Student: The target is a plasmid-related protein, or possibly one domain of it. What is the site like?

Tutor: It spans helices, strands and loops, mixing hydrophobic side chains with charged and polar ones. Every structure and outcome we discuss is computed, and none is measured.

Student: Here is the target: MTMEDTLLQRFGPLLSIAQLASVLHRSPDGLRISLRATNEWSQRINKARLKIGRRVYFRTSQIAKALSDESLY

The starting binder is a nanobody: DVQLVESGGGLVQPGGSLRLSCAASGFTSSIVSMGWFRQAPGKEREFIGSIIEFIGVAFYAVSEKGRFTISRDNSKNTLYLQMNSLRPEDTAVYYCAAQSTDPGDSLKNYWGQGTLVTVSS

This is the structural model for those sequences.
């Protein structure tokens, strides 16, 4: 079972920041801080970001892609 | 009060087609995704595909190879799954799922009861 399939099965097509923090073994506040940085990692994660009104979510399939070695390179 | 109700399951012959429907009702928050999962006997639940509200087009599991089409009727909060070229391995309970907004930037996930699709001659 691929990482993408596992994340979609467990969380569905969108992740909240708390769920994403759980996937990354981070606190939600720690993740918010990391995502404000201007480095390649944060930029790739933020490509999955979806703003719905004032709320921020992350597309699960894009997070899975970003966490693979190929996506990050 | 929140309900996802699947319909359209049944017995169908190999090579046949079937259209599943999922009606959403009772949501007080915005629905931000709707999609389909399935679970065959003795197997893990499998993601098929979904529509995310602001993207508006369906996306599918990497393993999905184009036999299934997801569409949505915005006027009725109804999601469809069109299944073509059905095979016995498609026999499963098909679940509608939805994500809605929740206070504090959370997401709340909802599941229907499922509708059985049996592909057999």

Numbering runs sequentially along each chain, with no antibody scheme. Each trial mutates the working design, the best so far, and is compared with it. What does Q99E in the binder's CDR3 loop do?

Tutor: Computed binding goes down sharply. Binder Q99 lies against target G12, P13 and L14 and hydrogen-bonds to the backbone of F11 and L14. With glutamate, no reliable complex emerges. Its shape is similar, but it adds a charge and cannot donate hydrogen bonds, which probably matters here.

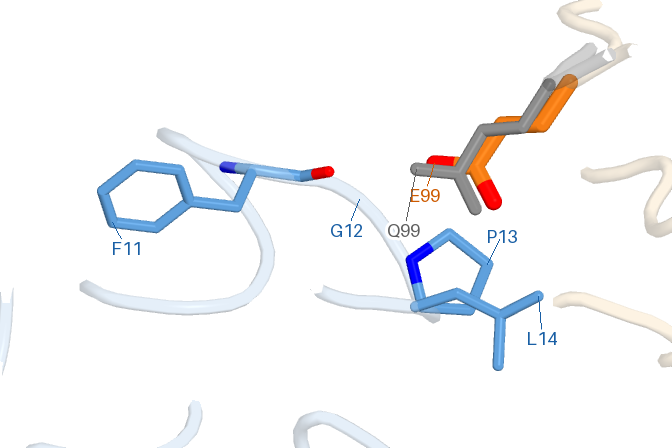
Q99E beside target F11, G12, P13 and L14, with the old side chain gray, the new one orange and the target's residues blue. These views use one predicted model apiece and draw its polar contacts as dashes; the description keeps to bonds found in a majority of the models.

Student: What about S50M+T101E?

Tutor: That is a poorer predicted binder. In CDR2, M50 keeps serine's contact with target P13 and adds L14. In CDR3, T101 rests on target R55 and Y57, while E101 forms a salt bridge and a hydrogen bond with them, respectively. But the binder shifts, and its V32 leaves target L14 and I52. Neither mutation can be blamed alone.

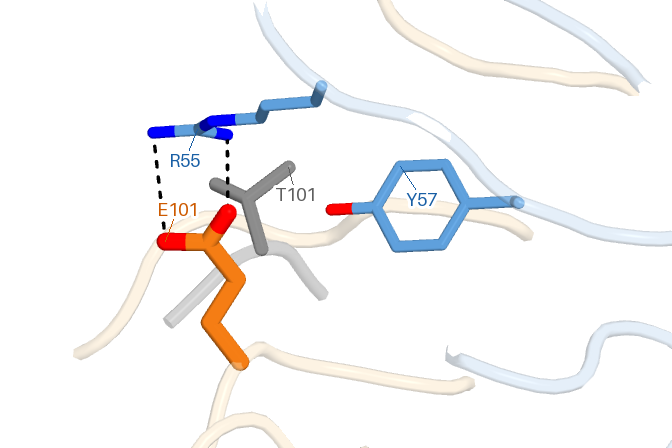
T101E beside target R55 and Y57.

Student: And F59D in CDR2?

Tutor: It is predicted to be helpful and enters the working design. The phenylalanine touches target L8 and P13, whereas aspartate forms a salt bridge with target R59 and a hydrogen bond with S61. These polar partners apparently outweigh the lost hydrophobic contact.

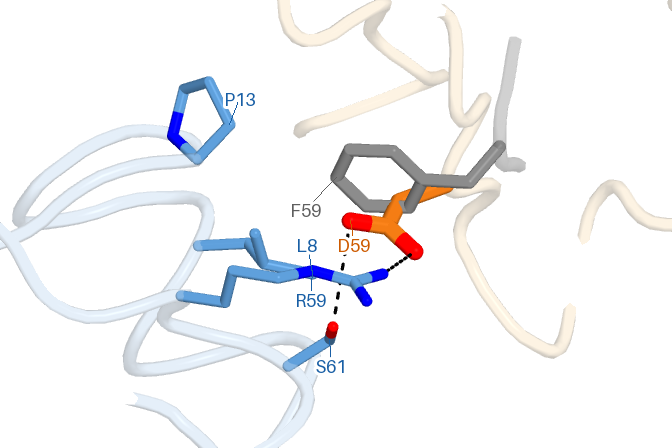
F59D with target L8, P13, R59 and S61.

Student: How does I52D, in the same loop, fare?

Tutor: Computed binding goes down. Binder I52 sits against target P13, L14 and R59, but aspartate only grazes target L50 and R59. Binder D102 also loses its backbone hydrogen bond to target R55. A short, charged group seems ill suited to covering proline and leucine.

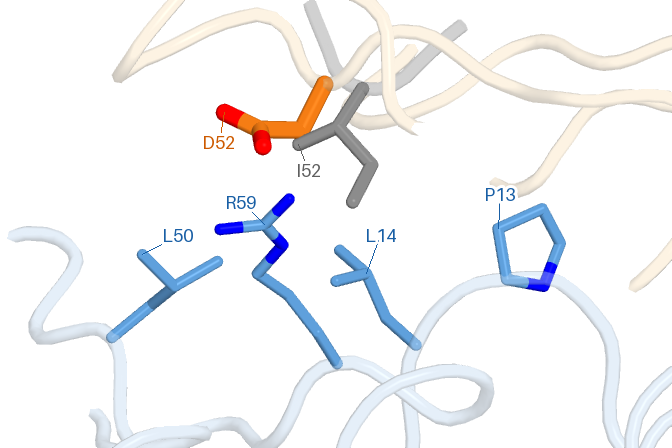
I52D among target P13, L14, L50 and R59.

Student: What happens with Q99R?

Tutor: It gives a far poorer predicted binder. Glutamine bonds to the target backbone at F11 and L14, while the arginine variant cannot be placed with confidence. Arginine can donate hydrogen bonds, so its length or charge may be the obstacle.

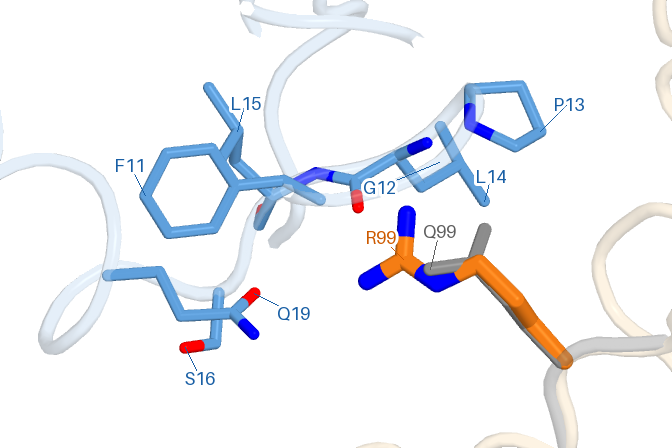
Q99R laid onto the earlier design's pose, near target F11 through S16 and Q19.

Student: And Q99A?

Tutor: This is predicted to be very harmful, and no dependable binding arrangement appears. Alanine adds no bulk or charge, which suggests that losing glutamine's contacts with the target loop is damaging in itself.

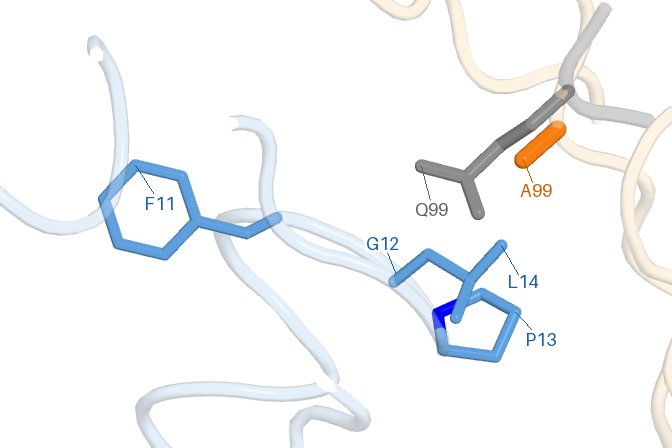
Q99A beside target F11, G12, P13 and L14.

Student: What does S50W do?

Tutor: Computed binding goes down. Serine touches target P13, and tryptophan also reaches G12 and L8, hydrogen-bonding to L8's backbone. However, binder T101 loses target Y57. As with methionine here, extra bulk may disturb how the rest of the binder sits.

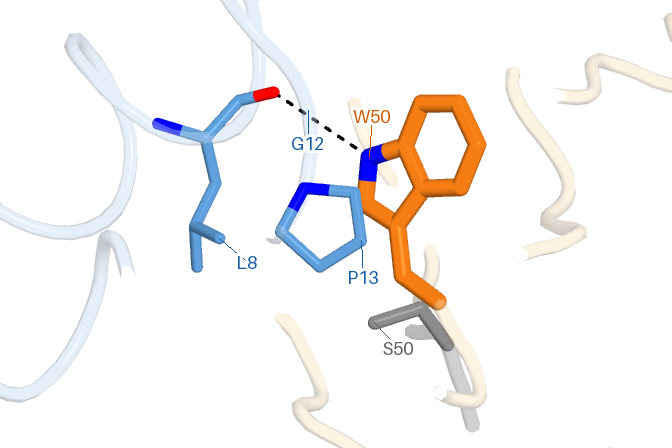
S50W with target L8, G12 and P13.

Student: How about Q99L?

Tutor: It is a much poorer predicted binder, with no trustworthy placement. Leucine is roughly glutamine's size, but its side chain cannot hydrogen-bond to target F11 and L14. Filling the space appears insufficient.

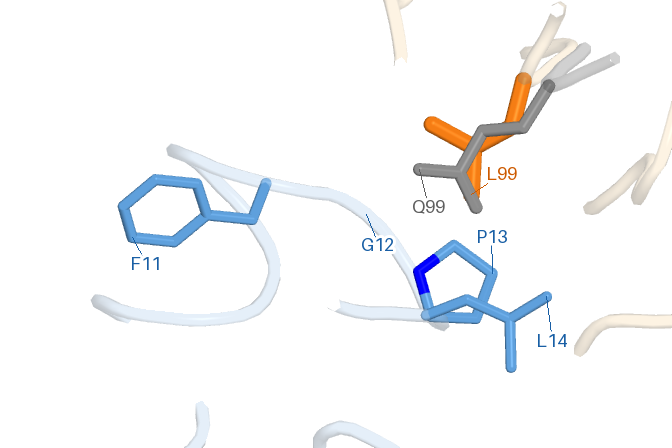
Q99L next to target F11, G12, P13 and L14.

Student: What comes of D102E+S106N in CDR3?

Tutor: Computed binding goes up, and both mutations are carried forward. Before and after, binder positions 102 and 106 make backbone hydrogen bonds to target R55 and Y57, respectively. Binder N109 regains a bond to the backbone of target F11 that the starting design has. The unchanged local contacts don't explain the gain, and neither mutation is tested alone.

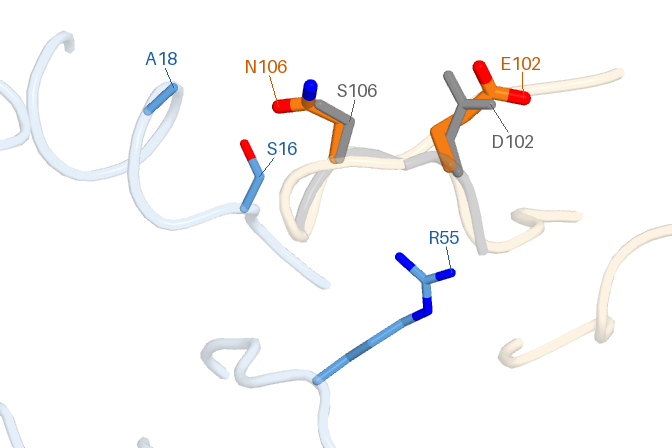
D102E+S106N with target S16, A18 and R55.

Student: And D59W+N106V?

Tutor: Together they are predicted to be very harmful. Binder D59 pairs with target R59 and S61, and N106 bonds to target Y57, but the variant has no reliable position on the target. Tryptophan removes the charge, and branched valine might alter the loop's backbone. Either or both could be responsible.

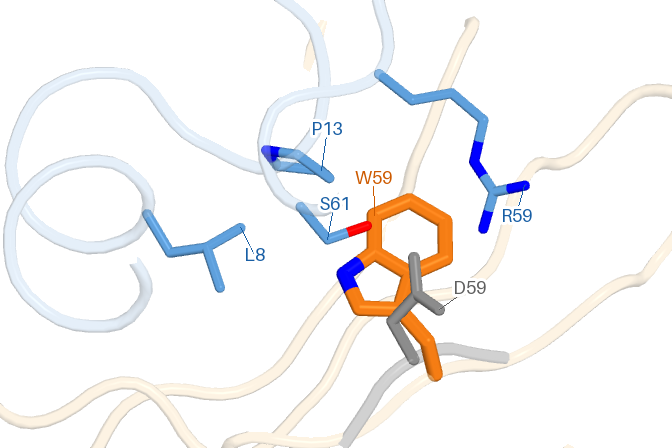
D59W laid onto the earlier design's pose, near target L8, P13, R59 and S61.

Student: What about L107M in CDR3?

Tutor: It makes a poorer predicted binder. Leucine nestles against target L14, L15, S16 and Y57, and methionine keeps all but S16. Binder Q99 also loses target G12, and binder N109 its bond to target F11. Leucine's branched shape probably fits better than a flexible chain.

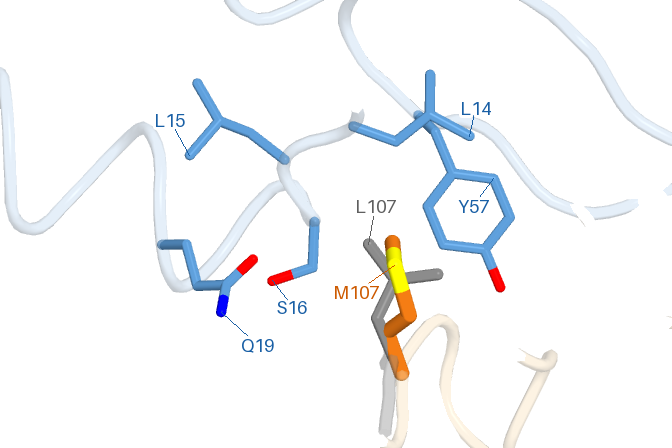
L107M among target L14, L15, S16, Q19 and Y57.

Student: How does Q99G+T101E fare?

Tutor: Computed binding goes down steeply. Unlike glutamine, G99 has no consistent contact with the target. E101 retains target R55 and Y57 and adds a hydrogen bond to Y57, while binder N106 loses its own. The other results at position 99 make glycine the likelier cause, though this trial cannot separate them.

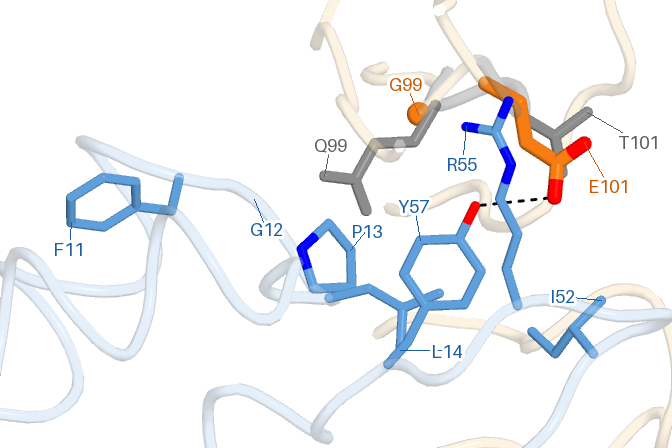
Q99G+T101E with target F11 through L14, I52, R55 and Y57.

Student: And E102S+L107K?

Tutor: That is a far poorer predicted binder. S102 preserves the backbone bond to target R55. K107 gives up much of leucine's packing and hydrogen-bonds to target Q19 and the backbone of F11 and L14, while binder Q99 loses target G12 and L14. Lysine may compete for glutamine's partners, although its effect is not isolated.

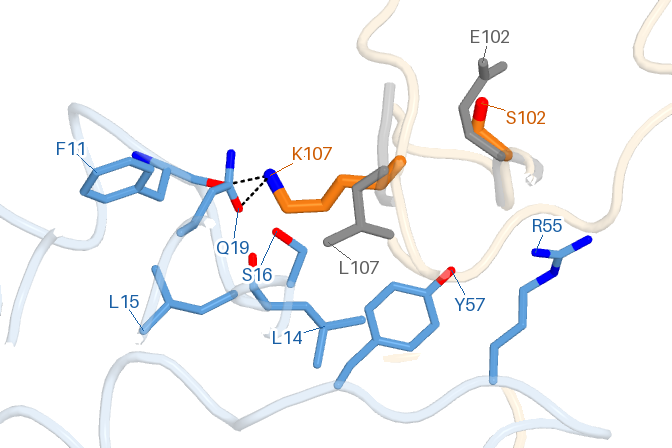
E102S+L107K near target F11, L14, L15, Q19, R55 and Y57.

Student: What does Q99R do in the current working design?

Tutor: Again it is predicted to be very harmful. Glutamine's hold on target F11 through L14 gives way to an uncertain placement, so the intervening CDR3 mutations do not rescue arginine.

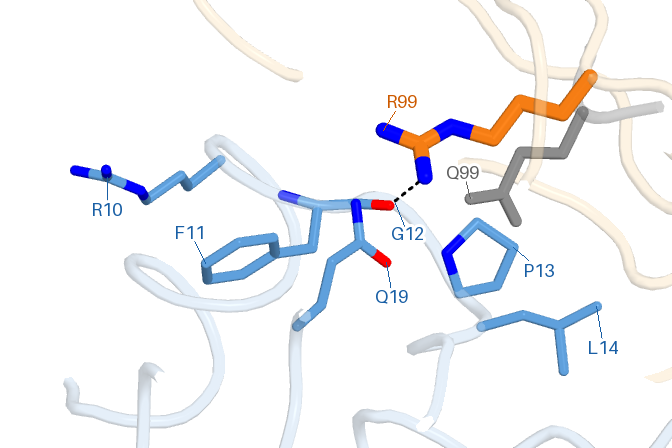
Q99R beside target R10 through L14 and Q19.

Student: What happens with F54A in CDR2?

Tutor: It is a better predicted binder and becomes the working design. Alanine touches target I52 just as phenylalanine does. In the binder's framework, F37 gains contact with target Q9, and V62 a backbone hydrogen bond to target D5. Removing the ring may let the binder settle more favorably.

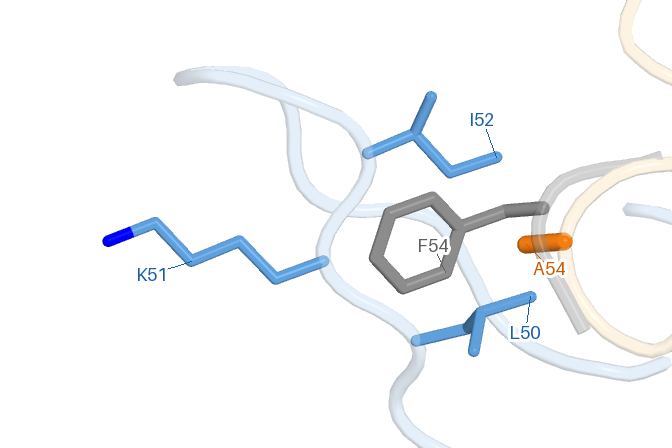
F54A with target L50, K51 and I52.

Student: How about Q99V+L107M?

Tutor: Computed binding goes far down. Binder Q99 and L107 both meet the target loop around L14, and with both replaced no convincing complex forms. Valine lacks glutamine's amide, and L107M alone is already unfavorable, so both may contribute.

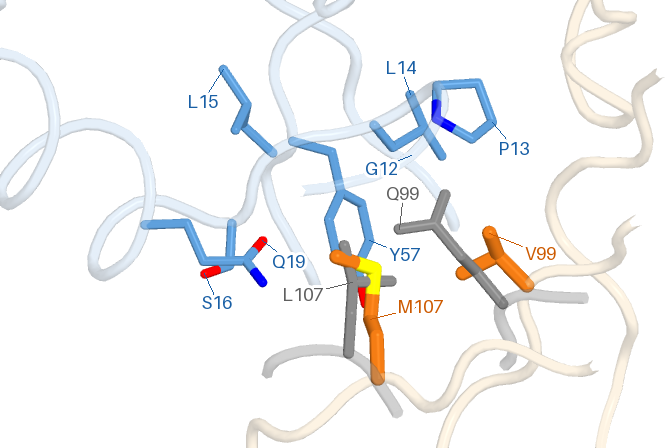
Q99V+L107M near target G12 through S16, Q19 and Y57.

Student: And V32F+N109W?

Tutor: The pair is predicted to be harmful. In CDR1, F32 keeps target L14 but trades target I52 for Y57. In CDR3, W109 replaces the bond to target F11's backbone with bonds to that of L8 and Q9, and covers F11 through P13. Meanwhile binder Q99 loses target P13, and binder T101 loses target R55. The larger rings may displace useful contacts, but their effects cannot be separated.

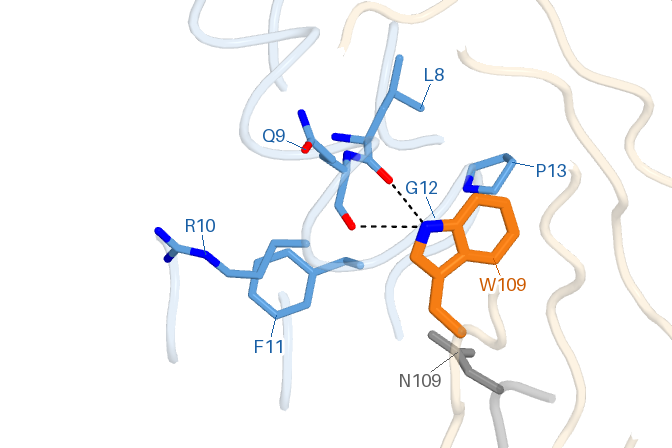
N109W along target L8 through P13.

Student: Which design is best overall?

Tutor: The one with F54A+F59D+D102E+S106N, a far better predicted binder than the start, with a confidently modelled interface: DVQLVESGGGLVQPGGSLRLSCAASGFTSSIVSMGWFRQAPGKEREFIGSIIEAIGVADYAVSEKGRFTISRDNSKNTLYLQMNSLRPEDTAVYYCAAQSTEPGDNLKNYWGQGTLVTVSS

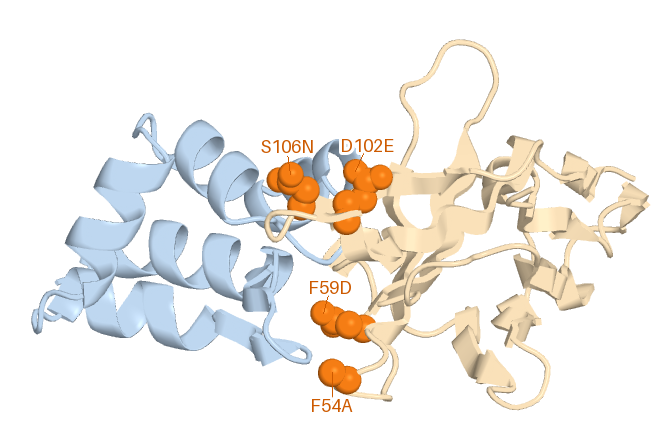
The final complex, with the target pale blue, the binder pale orange and side chains that differ from the start as orange spheres.

Student: So what does this target want from a binder?

Tutor: Above all, the predictions favor glutamine at binder position 99, whose neutral amide reaches the backbone of target F11 and L14. Around it, they favor hydrophobic binder I52 and L107 against the same target loop, with small S50 nearby. Binder E102 and N106, favored as a pair, meet target R55 and Y57 through backbone bonds.

Alanine is preferred to phenylalanine at binder position 54, and aspartate at 59. The reason for aspartate is uncertain, since in the final model it lacks the salt bridge and lies near the like-charged target E4.

The predictions argue against replacing binder Q99, putting a charge at binder position 52 or probably 107, and adding bulk at 50 or at 32 and 109 together. New contacts tend not to help computed binding when they displace those already holding the target's loop and strand.